Target, a DUF1877 family protein from a Gammaproteobacteria bacterium: MADVFILGPRSELEALSMEDAPEDNGYCLSAGPIDRESRAVLYAQLSGLFIDDALAHEQYDHSIDDQGPHLFALSAEMVTSMAAIDDDQNELVVGDWLASEPMGRHDLELVDVCQFLFDLSHFCQLAIQTPELGVFILSEG

Starting binder: SLSEEEVKELARDFLKEVRAGKIKKSGYPIKIMALGSHRVAFLYDRKEKEVSVFVFEKGKNPIRYLFDDDNNFLEEEEGKPVNQ

The two are predicted to dock like this:
Amino acid sequence: MADVFILGPRSELEALSMEDAPEDNGYCLSAGPIDRESRAVLYAQLSGLFIDDALAHEQYDHSIDDQGPHLFALSAEMVTSMAAIDDDQNELVVGDWLASEPMGRHDLELVDVCQFLFDLSHFCQLAIQTPELGVFILSEG
Amino acid sequence: SLSEEEVKELARDFLKEVRAGKIKKSGYPIKIMALGSHRVAFLYDRKEKEVSVFVFEKGKNPIRYLFDDDNNFLEEEEGKPVNQ
């Protein structure tokens, strides 16, 4: 099961339980095969952090069940960095990202990754404008 | 660029969609769309009964337009910079 990004109210998402449908608590964007390691590489490229430090910016919030799914929140720093990606630079950013080893495993098309990054950047831009909203990840593993 | 009348009509259409149950239910119904070179995000605050419309344009800070539940314009405000 692919990880799912959710833009929505912090108060509702922090209370998410097994009886809730994630789609009812926010606007969802599938990560497809783009896993946590791949996303951390992007953030490392944007921020200059070492990869291990970049990994810490997807911050565990709680587990829906002991075996998952698990909810993580993007840090404020990561949200700011993703929001700041200029739309005109999207293809260049994706090109550098796709050249990384974790992304190379996924057999993804440039246009699809560009669309994903465009969508995620807008999640982050709206979260900056609306403090009540956060960008979360629902992950099975 | 979007005129004030265009933004008001977009806000009305969004609120209509929320009331018709066409937007996923949450405490903050949200819609994001592209309009030409603009990106537009809509937010309905069920508690305050207000519609926010954020207009994102390259090279400019976002502009937030606020409407009440009767589609009356309340305020226009420059949003927070996205590259700080």

All structures and binding outcomes here are predicted from models of the binder with its target, rather than measured.

## Variant 1

What would you expect changing the binder's serine 26 to tyrosine, arginine 39 to leucine and phenylalanine 56 to asparagine to do to binding?

Prediction: Probably weaken it greatly. The original residues touch the target's Asn25, Phe118/His122 and Gln125/Gln129, respectively. The variant finds no reliable placement, and no single substitution can be blamed. The starting binder remains the current lead.

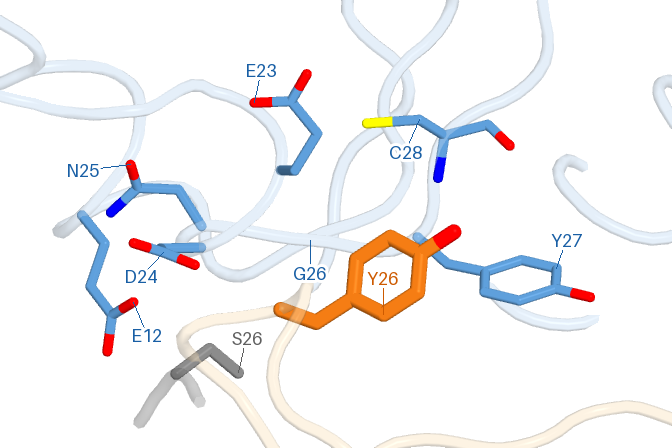
Serine 26 to tyrosine, overlaid on the earlier pose near Glu23 and Asn25, with the old side chain gray, the new one orange and target residues blue. These views use one predicted model apiece and draw its polar contacts as dashes; some don't hold up in repeat predictions, and the text doesn't count them.

## Variant 2

Does arginine 39 to tyrosine improve on the current lead?

Prediction: Yes, an improvement. Both side chains reach from the binder's second strand to the target's Phe118 and His122, and an aromatic ring may suit these neighbors. Although the binder's Ile32 loses contact with target Leu126, this variant becomes the current lead.

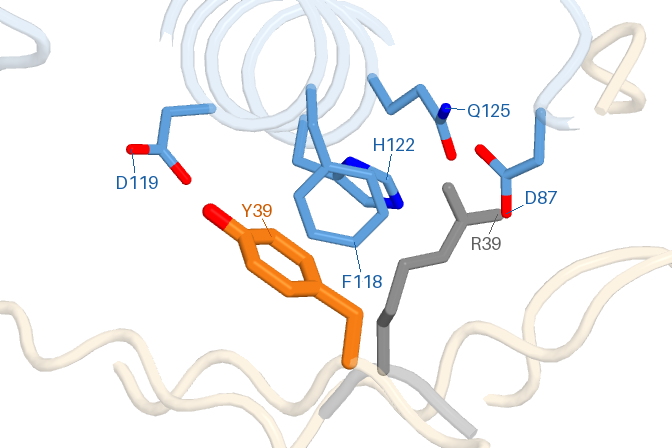
Arginine 39 to tyrosine, with target Phe118, Asp119 and His122.

## Variant 3

Would lysine 58 to arginine tighten or loosen the grip?

Prediction: Neither, likely. Either residue forms a salt bridge from this binder loop to the target's Asp88, suggesting that positive charge matters more than shape. Lysine stays.

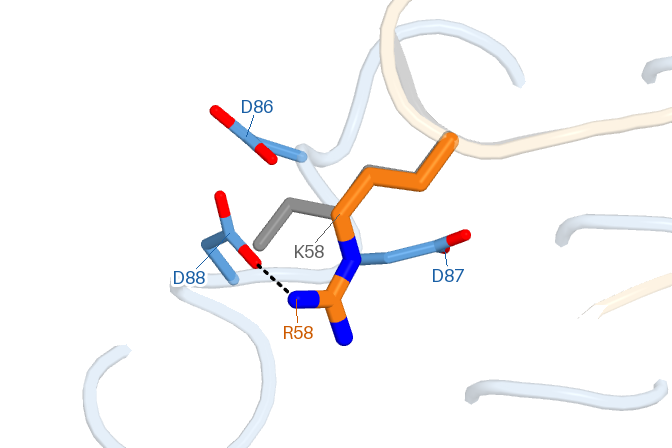
Lysine 58 to arginine, with target Asp86, Asp87 and Asp88.

## Variant 4

Is alanine 41 to valine tolerated without loss of affinity?

Prediction: No, much affinity is lost. The binder's Ala41, on the second strand, rests against the target's Leu126. With valine, no dependable complex emerges, perhaps because a branched side chain crowds that contact.

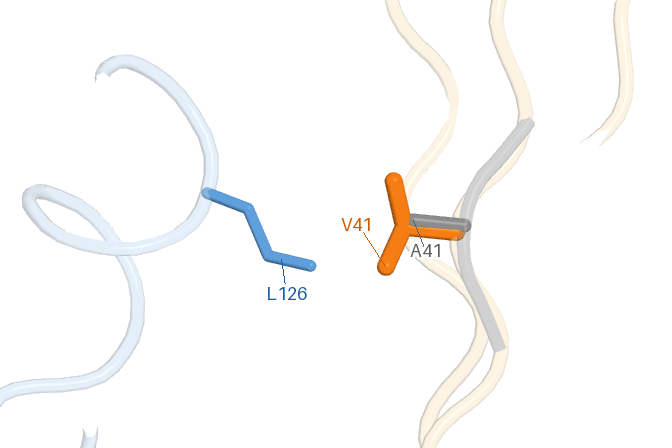
Alanine 41 to valine, overlaid on the earlier pose beside target Leu126.

## Variant 5

How is binding affected by isoleucine 30 to glutamine, leucine 43 to methionine and phenylalanine 56 to tyrosine together?

Prediction: It is sharply reduced. In the current lead, binder Ile30 meets target Tyr27 and Leu133, while Leu43 and Phe56 both touch target Leu126. The variant's placement is uncertain. Added polarity may disturb this hydrophobic face, but the three effects cannot be separated.

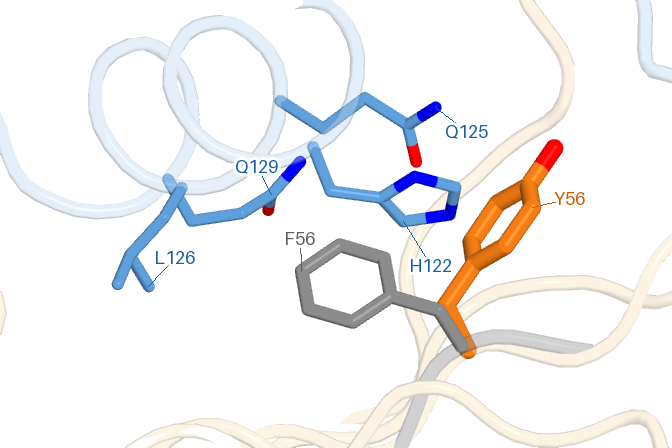
Phenylalanine 56 to tyrosine, overlaid on the earlier pose near target His122, Gln125, Leu126 and Gln129.

## Variant 6

What would you expect from tyrosine 28 to arginine, serine 52 to glutamate and glycine 79 to leucine?

Prediction: Probably much weaker binding. The binder's Tyr28 lies against target Pro9 and Leu133, Ser52 makes no lasting contact, and Gly79 only grazes target Gln129. No convincing pose results. Losing the ring or the flexible glycine could each contribute.

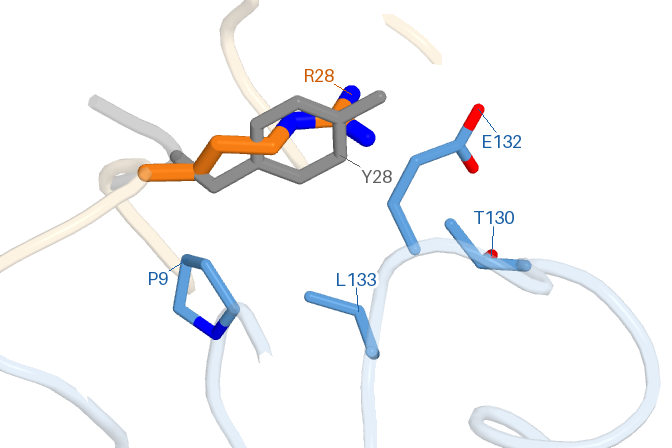
Tyrosine 28 to arginine, overlaid on the earlier pose near target Pro9, Glu132 and Leu133.

## Variant 7

Is alanine 41 to asparagine an advance on the current lead?

Prediction: No, a large step backward. Asparagine still touches the target's Leu126, but a bulkier, polar amide is presumably a poor partner for leucine. Like valine, it may need more room than is available.

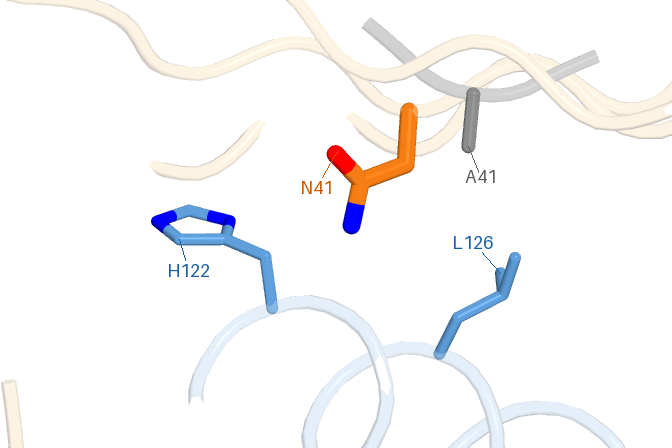
Alanine 41 to asparagine, with target His122 and Leu126.

## Variant 8

Would isoleucine 30 to valine, alanine 41 to valine and leucine 43 to glutamate tighten or loosen the grip?

Prediction: Loosen it. The binder adopts a different pose, in which positions 41 and 43 no longer hold the target's Leu126. Its residue 30 exchanges contacts with target Tyr27 and Leu133 for a backbone hydrogen bond to Gln129. Added bulk and charge beside Leu126 may force the move.

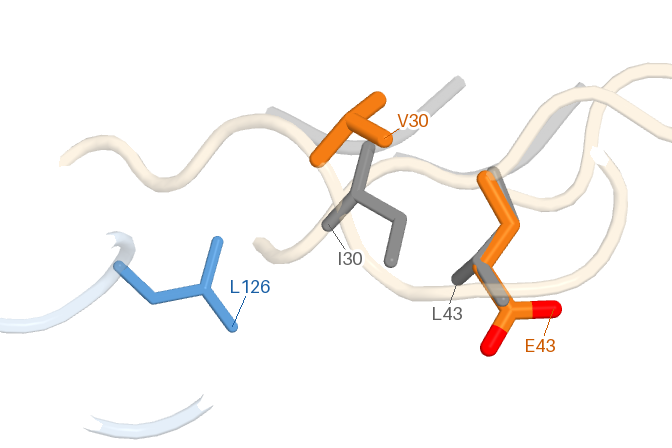
Isoleucine 30 to valine and leucine 43 to glutamate near target Leu126, with the old binder overlaid on the new pose.

## Variant 9

Are glycine 27 to histidine, proline 62 to serine and lysine 80 to isoleucine tolerated together?

Prediction: No, affinity falls steeply. The binder's His27 keeps a backbone hydrogen bond to target Glu12 and adds packing there. Around target Gln129, Ser62 replaces packing with a hydrogen bond, Ile80 loses its backbone bond, and Phe56 loses contact. This rearrangement may be the cost, though no substitution is isolated.

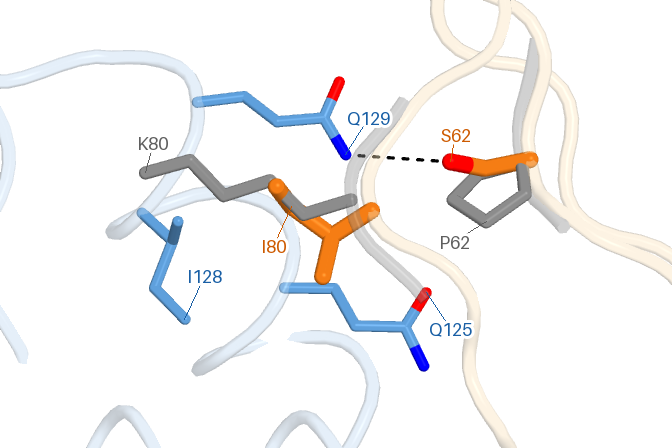
Lysine 80 to isoleucine and proline 62 to serine near target Gln125, Ile128 and Gln129, with the old binder overlaid on the new pose.

## Variant 10

What is the binding consequence of phenylalanine 56 to asparagine alone?

Prediction: Greatly reduced binding. From the binder's third strand, Phe56 covers the target's His122, Gln125, Leu126 and Gln129. Asparagine touches His122 and hydrogen-bonds to Gln125 but misses the other two, and binder Lys80 leaves target Ile128. The new bond apparently cannot replace a broad nonpolar ring.

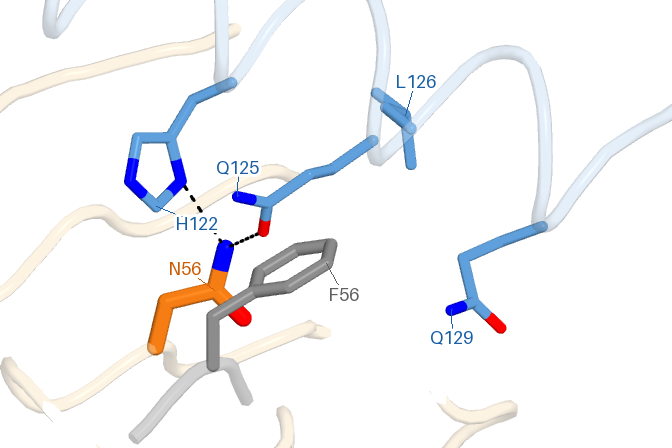
Phenylalanine 56 to asparagine, with target His122, Gln125, Leu126 and Gln129.

## Variant 11

What would you expect alanine 41 to methionine to do to binding?

Prediction: Probably weaken it severely. Where alanine fits against the target's Leu126, methionine yields no trustworthy pose. Branched, polar and flexible replacements have all fared badly, which points to size as the limit.

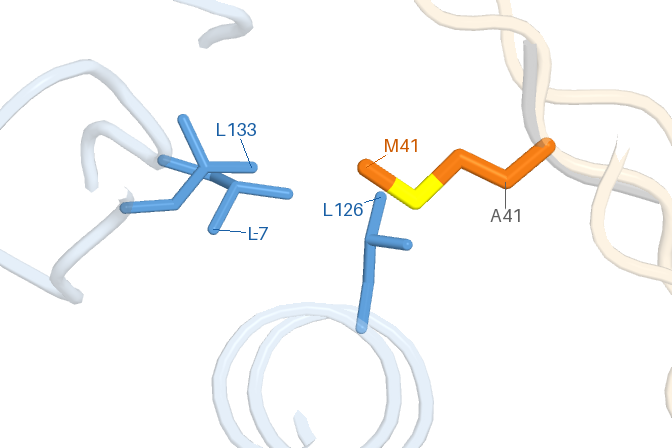
Alanine 41 to methionine, overlaid on the earlier pose near target Leu7, Leu126 and Leu133.

## Variant 12

Does phenylalanine 54 to asparagine improve on the current lead?

Prediction: No, a step backward. This third-strand position keeps the target's Leu126 but loses Gln129, as do the binder's Phe56 and Lys80. Binder Lys24 gains a hydrogen bond to the backbone of target Glu23, but that seems insufficient. The ring probably helps seat its neighbors.

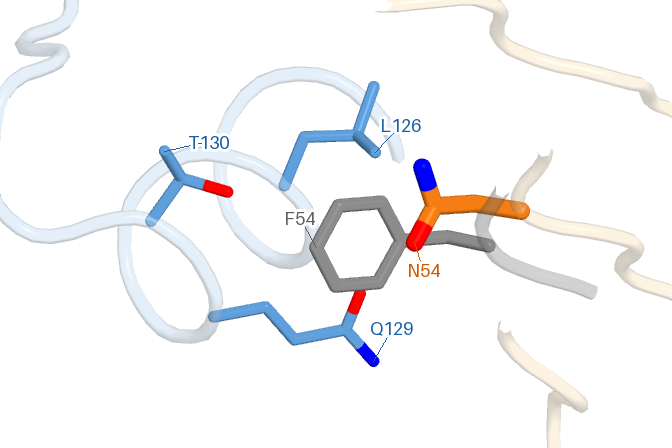
Phenylalanine 54 to asparagine, with target Leu126, Gln129 and Thr130.

## Variant 13

Would glycine 27 to glutamine tighten or loosen the grip?

Prediction: Tighten it. Both residues make the same backbone hydrogen bond from this binder loop to the target's Glu12, so the contacts do not explain the gain. This variant, carrying Gln27 and Tyr39, becomes the current lead.

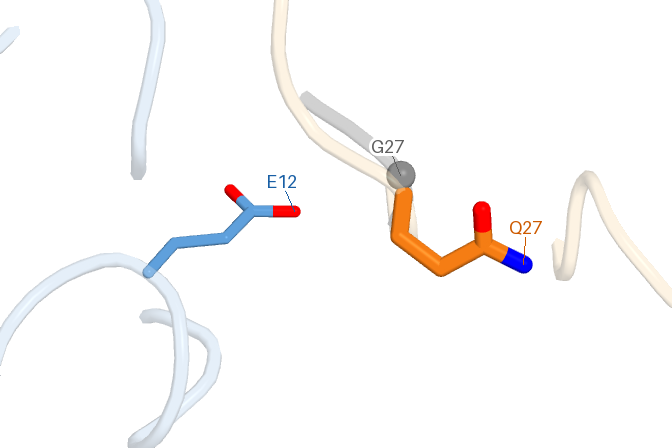
Glycine 27 to glutamine, with target Glu12.

## Variant 14

Is returning tyrosine 39 to arginine tolerated?

Prediction: Yes, with affinity about unchanged. Arginine retains the target's Phe118 and His122 and adds a salt bridge to Asp119, while binder Val82 gains a backbone hydrogen bond with target Ala84. Tyrosine's earlier advantage thus seems to depend on context. The current lead keeps Tyr39.

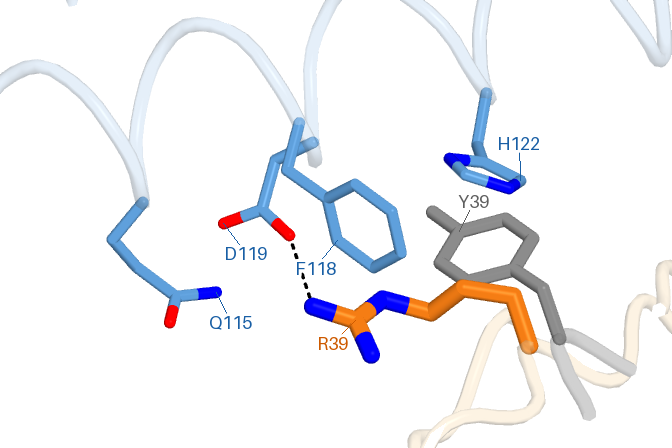
Tyrosine 39 to arginine, with target Phe118, Asp119 and His122.

## Variant 15

What does lysine 80 to proline mean for binding?

Prediction: Much reduced binding. Proline keeps this binder loop's backbone hydrogen bond to the target's Gln129, but rests against that residue instead of Ile128. The lost contact or a stiffer loop may be costly in this particular pose.

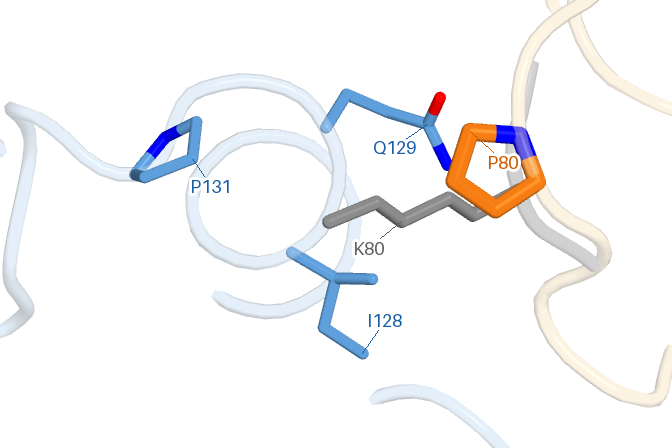
Lysine 80 to proline, with target Ile128, Gln129 and Pro131.

## Variant 16

What would you expect from tyrosine 28 to histidine, alanine 41 to arginine and leucine 43 to histidine?

Prediction: Probably far weaker binding. In the current lead, binder Tyr28 meets target Pro9 and Glu132, Ala41 meets Leu126, and Leu43 brushes Thr130 and Leu133. The variant has no credible placement. Crowding by arginine would fit the earlier results at position 41, though either histidine may contribute.

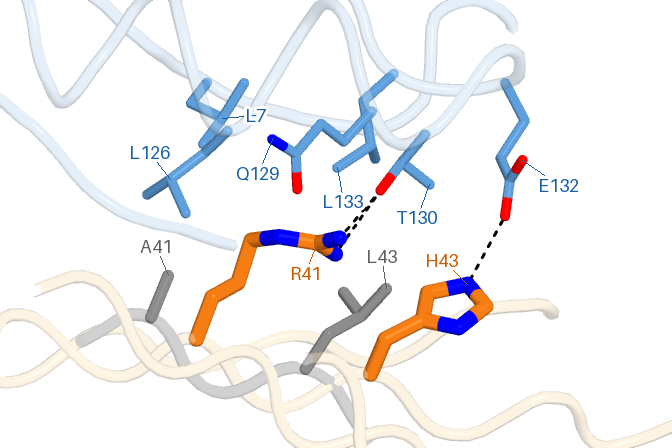
Alanine 41 to arginine and leucine 43 to histidine, with target Leu7, Leu126, Thr130 and Leu133.

## Variant 17

Do tyrosine 39 to arginine, glutamate 76 to lysine and lysine 80 to proline together improve on the current lead?

Prediction: Yes, a large improvement, and this becomes the current lead. The pose shifts. Binder Arg39 keeps target Phe118 and His122 while forming salt bridges with Asp87 and Asp88, and Pro80 again favors Gln129 over Ile128. The binder's loop at 26–28 gives up its bonds to target Glu12 and Asp24 and now packs against Asp24 and Asn25.

Binder Lys76 makes no stable target contact, though its charge might suit this acidic protein. Alone, Arg39 was neutral and Pro80 harmful, and Lys76 is never tried separately, so the credit belongs to the combination.

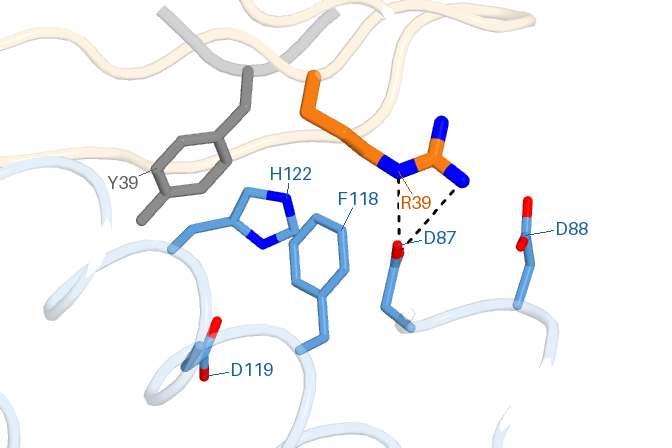
Tyrosine 39 to arginine, with target Asp87, Asp88, Phe118 and His122.

## What the predictions favor

Variant 17 is the best design overall, with a confidently modeled interface and far better predicted binding than the start. It carries glycine 27 to glutamine, glutamate 76 to lysine and lysine 80 to proline, with arginine restored at position 39.

Final binder: SLSEEEVKELARDFLKEVRAGKIKKSQYPIKIMALGSHRVAFLYDRKEKEVSVFVFEKGKNPIRYLFDDDNNFLEKEEGPPVNQ

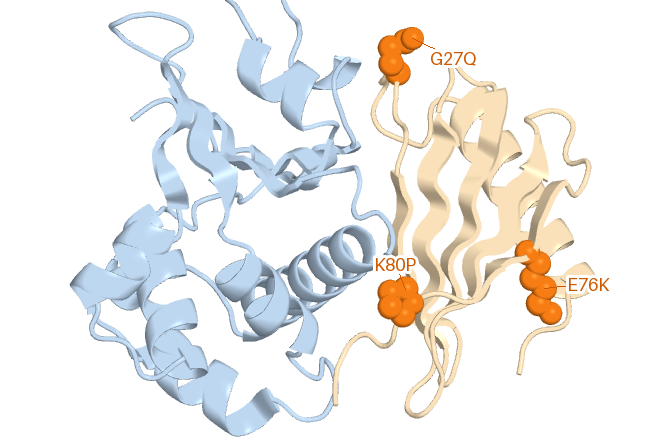
The final complex, with the target pale blue, the binder pale orange and side chains that differ from the start as orange spheres.

The predictions favor a hydrophobic binder sheet laid over the target helix running through Phe118, His122, Leu126 and Gln129. On the binder, that means a small alanine at 41 and aromatic rings at 54 and 56, flanked by Ile30, Ile32 and Leu43, whose individual roles are untested.

At the edges, they favor positive side chains at binder positions 39 and 58, facing the target's Asp86–Asp88, and a backbone hydrogen bond from position 80 to target Gln129. The binder's Gln27 and Tyr28 lie against the target around Asp24.

Avoid enlarging position 41 or trading either phenylalanine for a small polar residue. Treat proline at 80 with caution, since it is favored only alongside Arg39 and Lys76.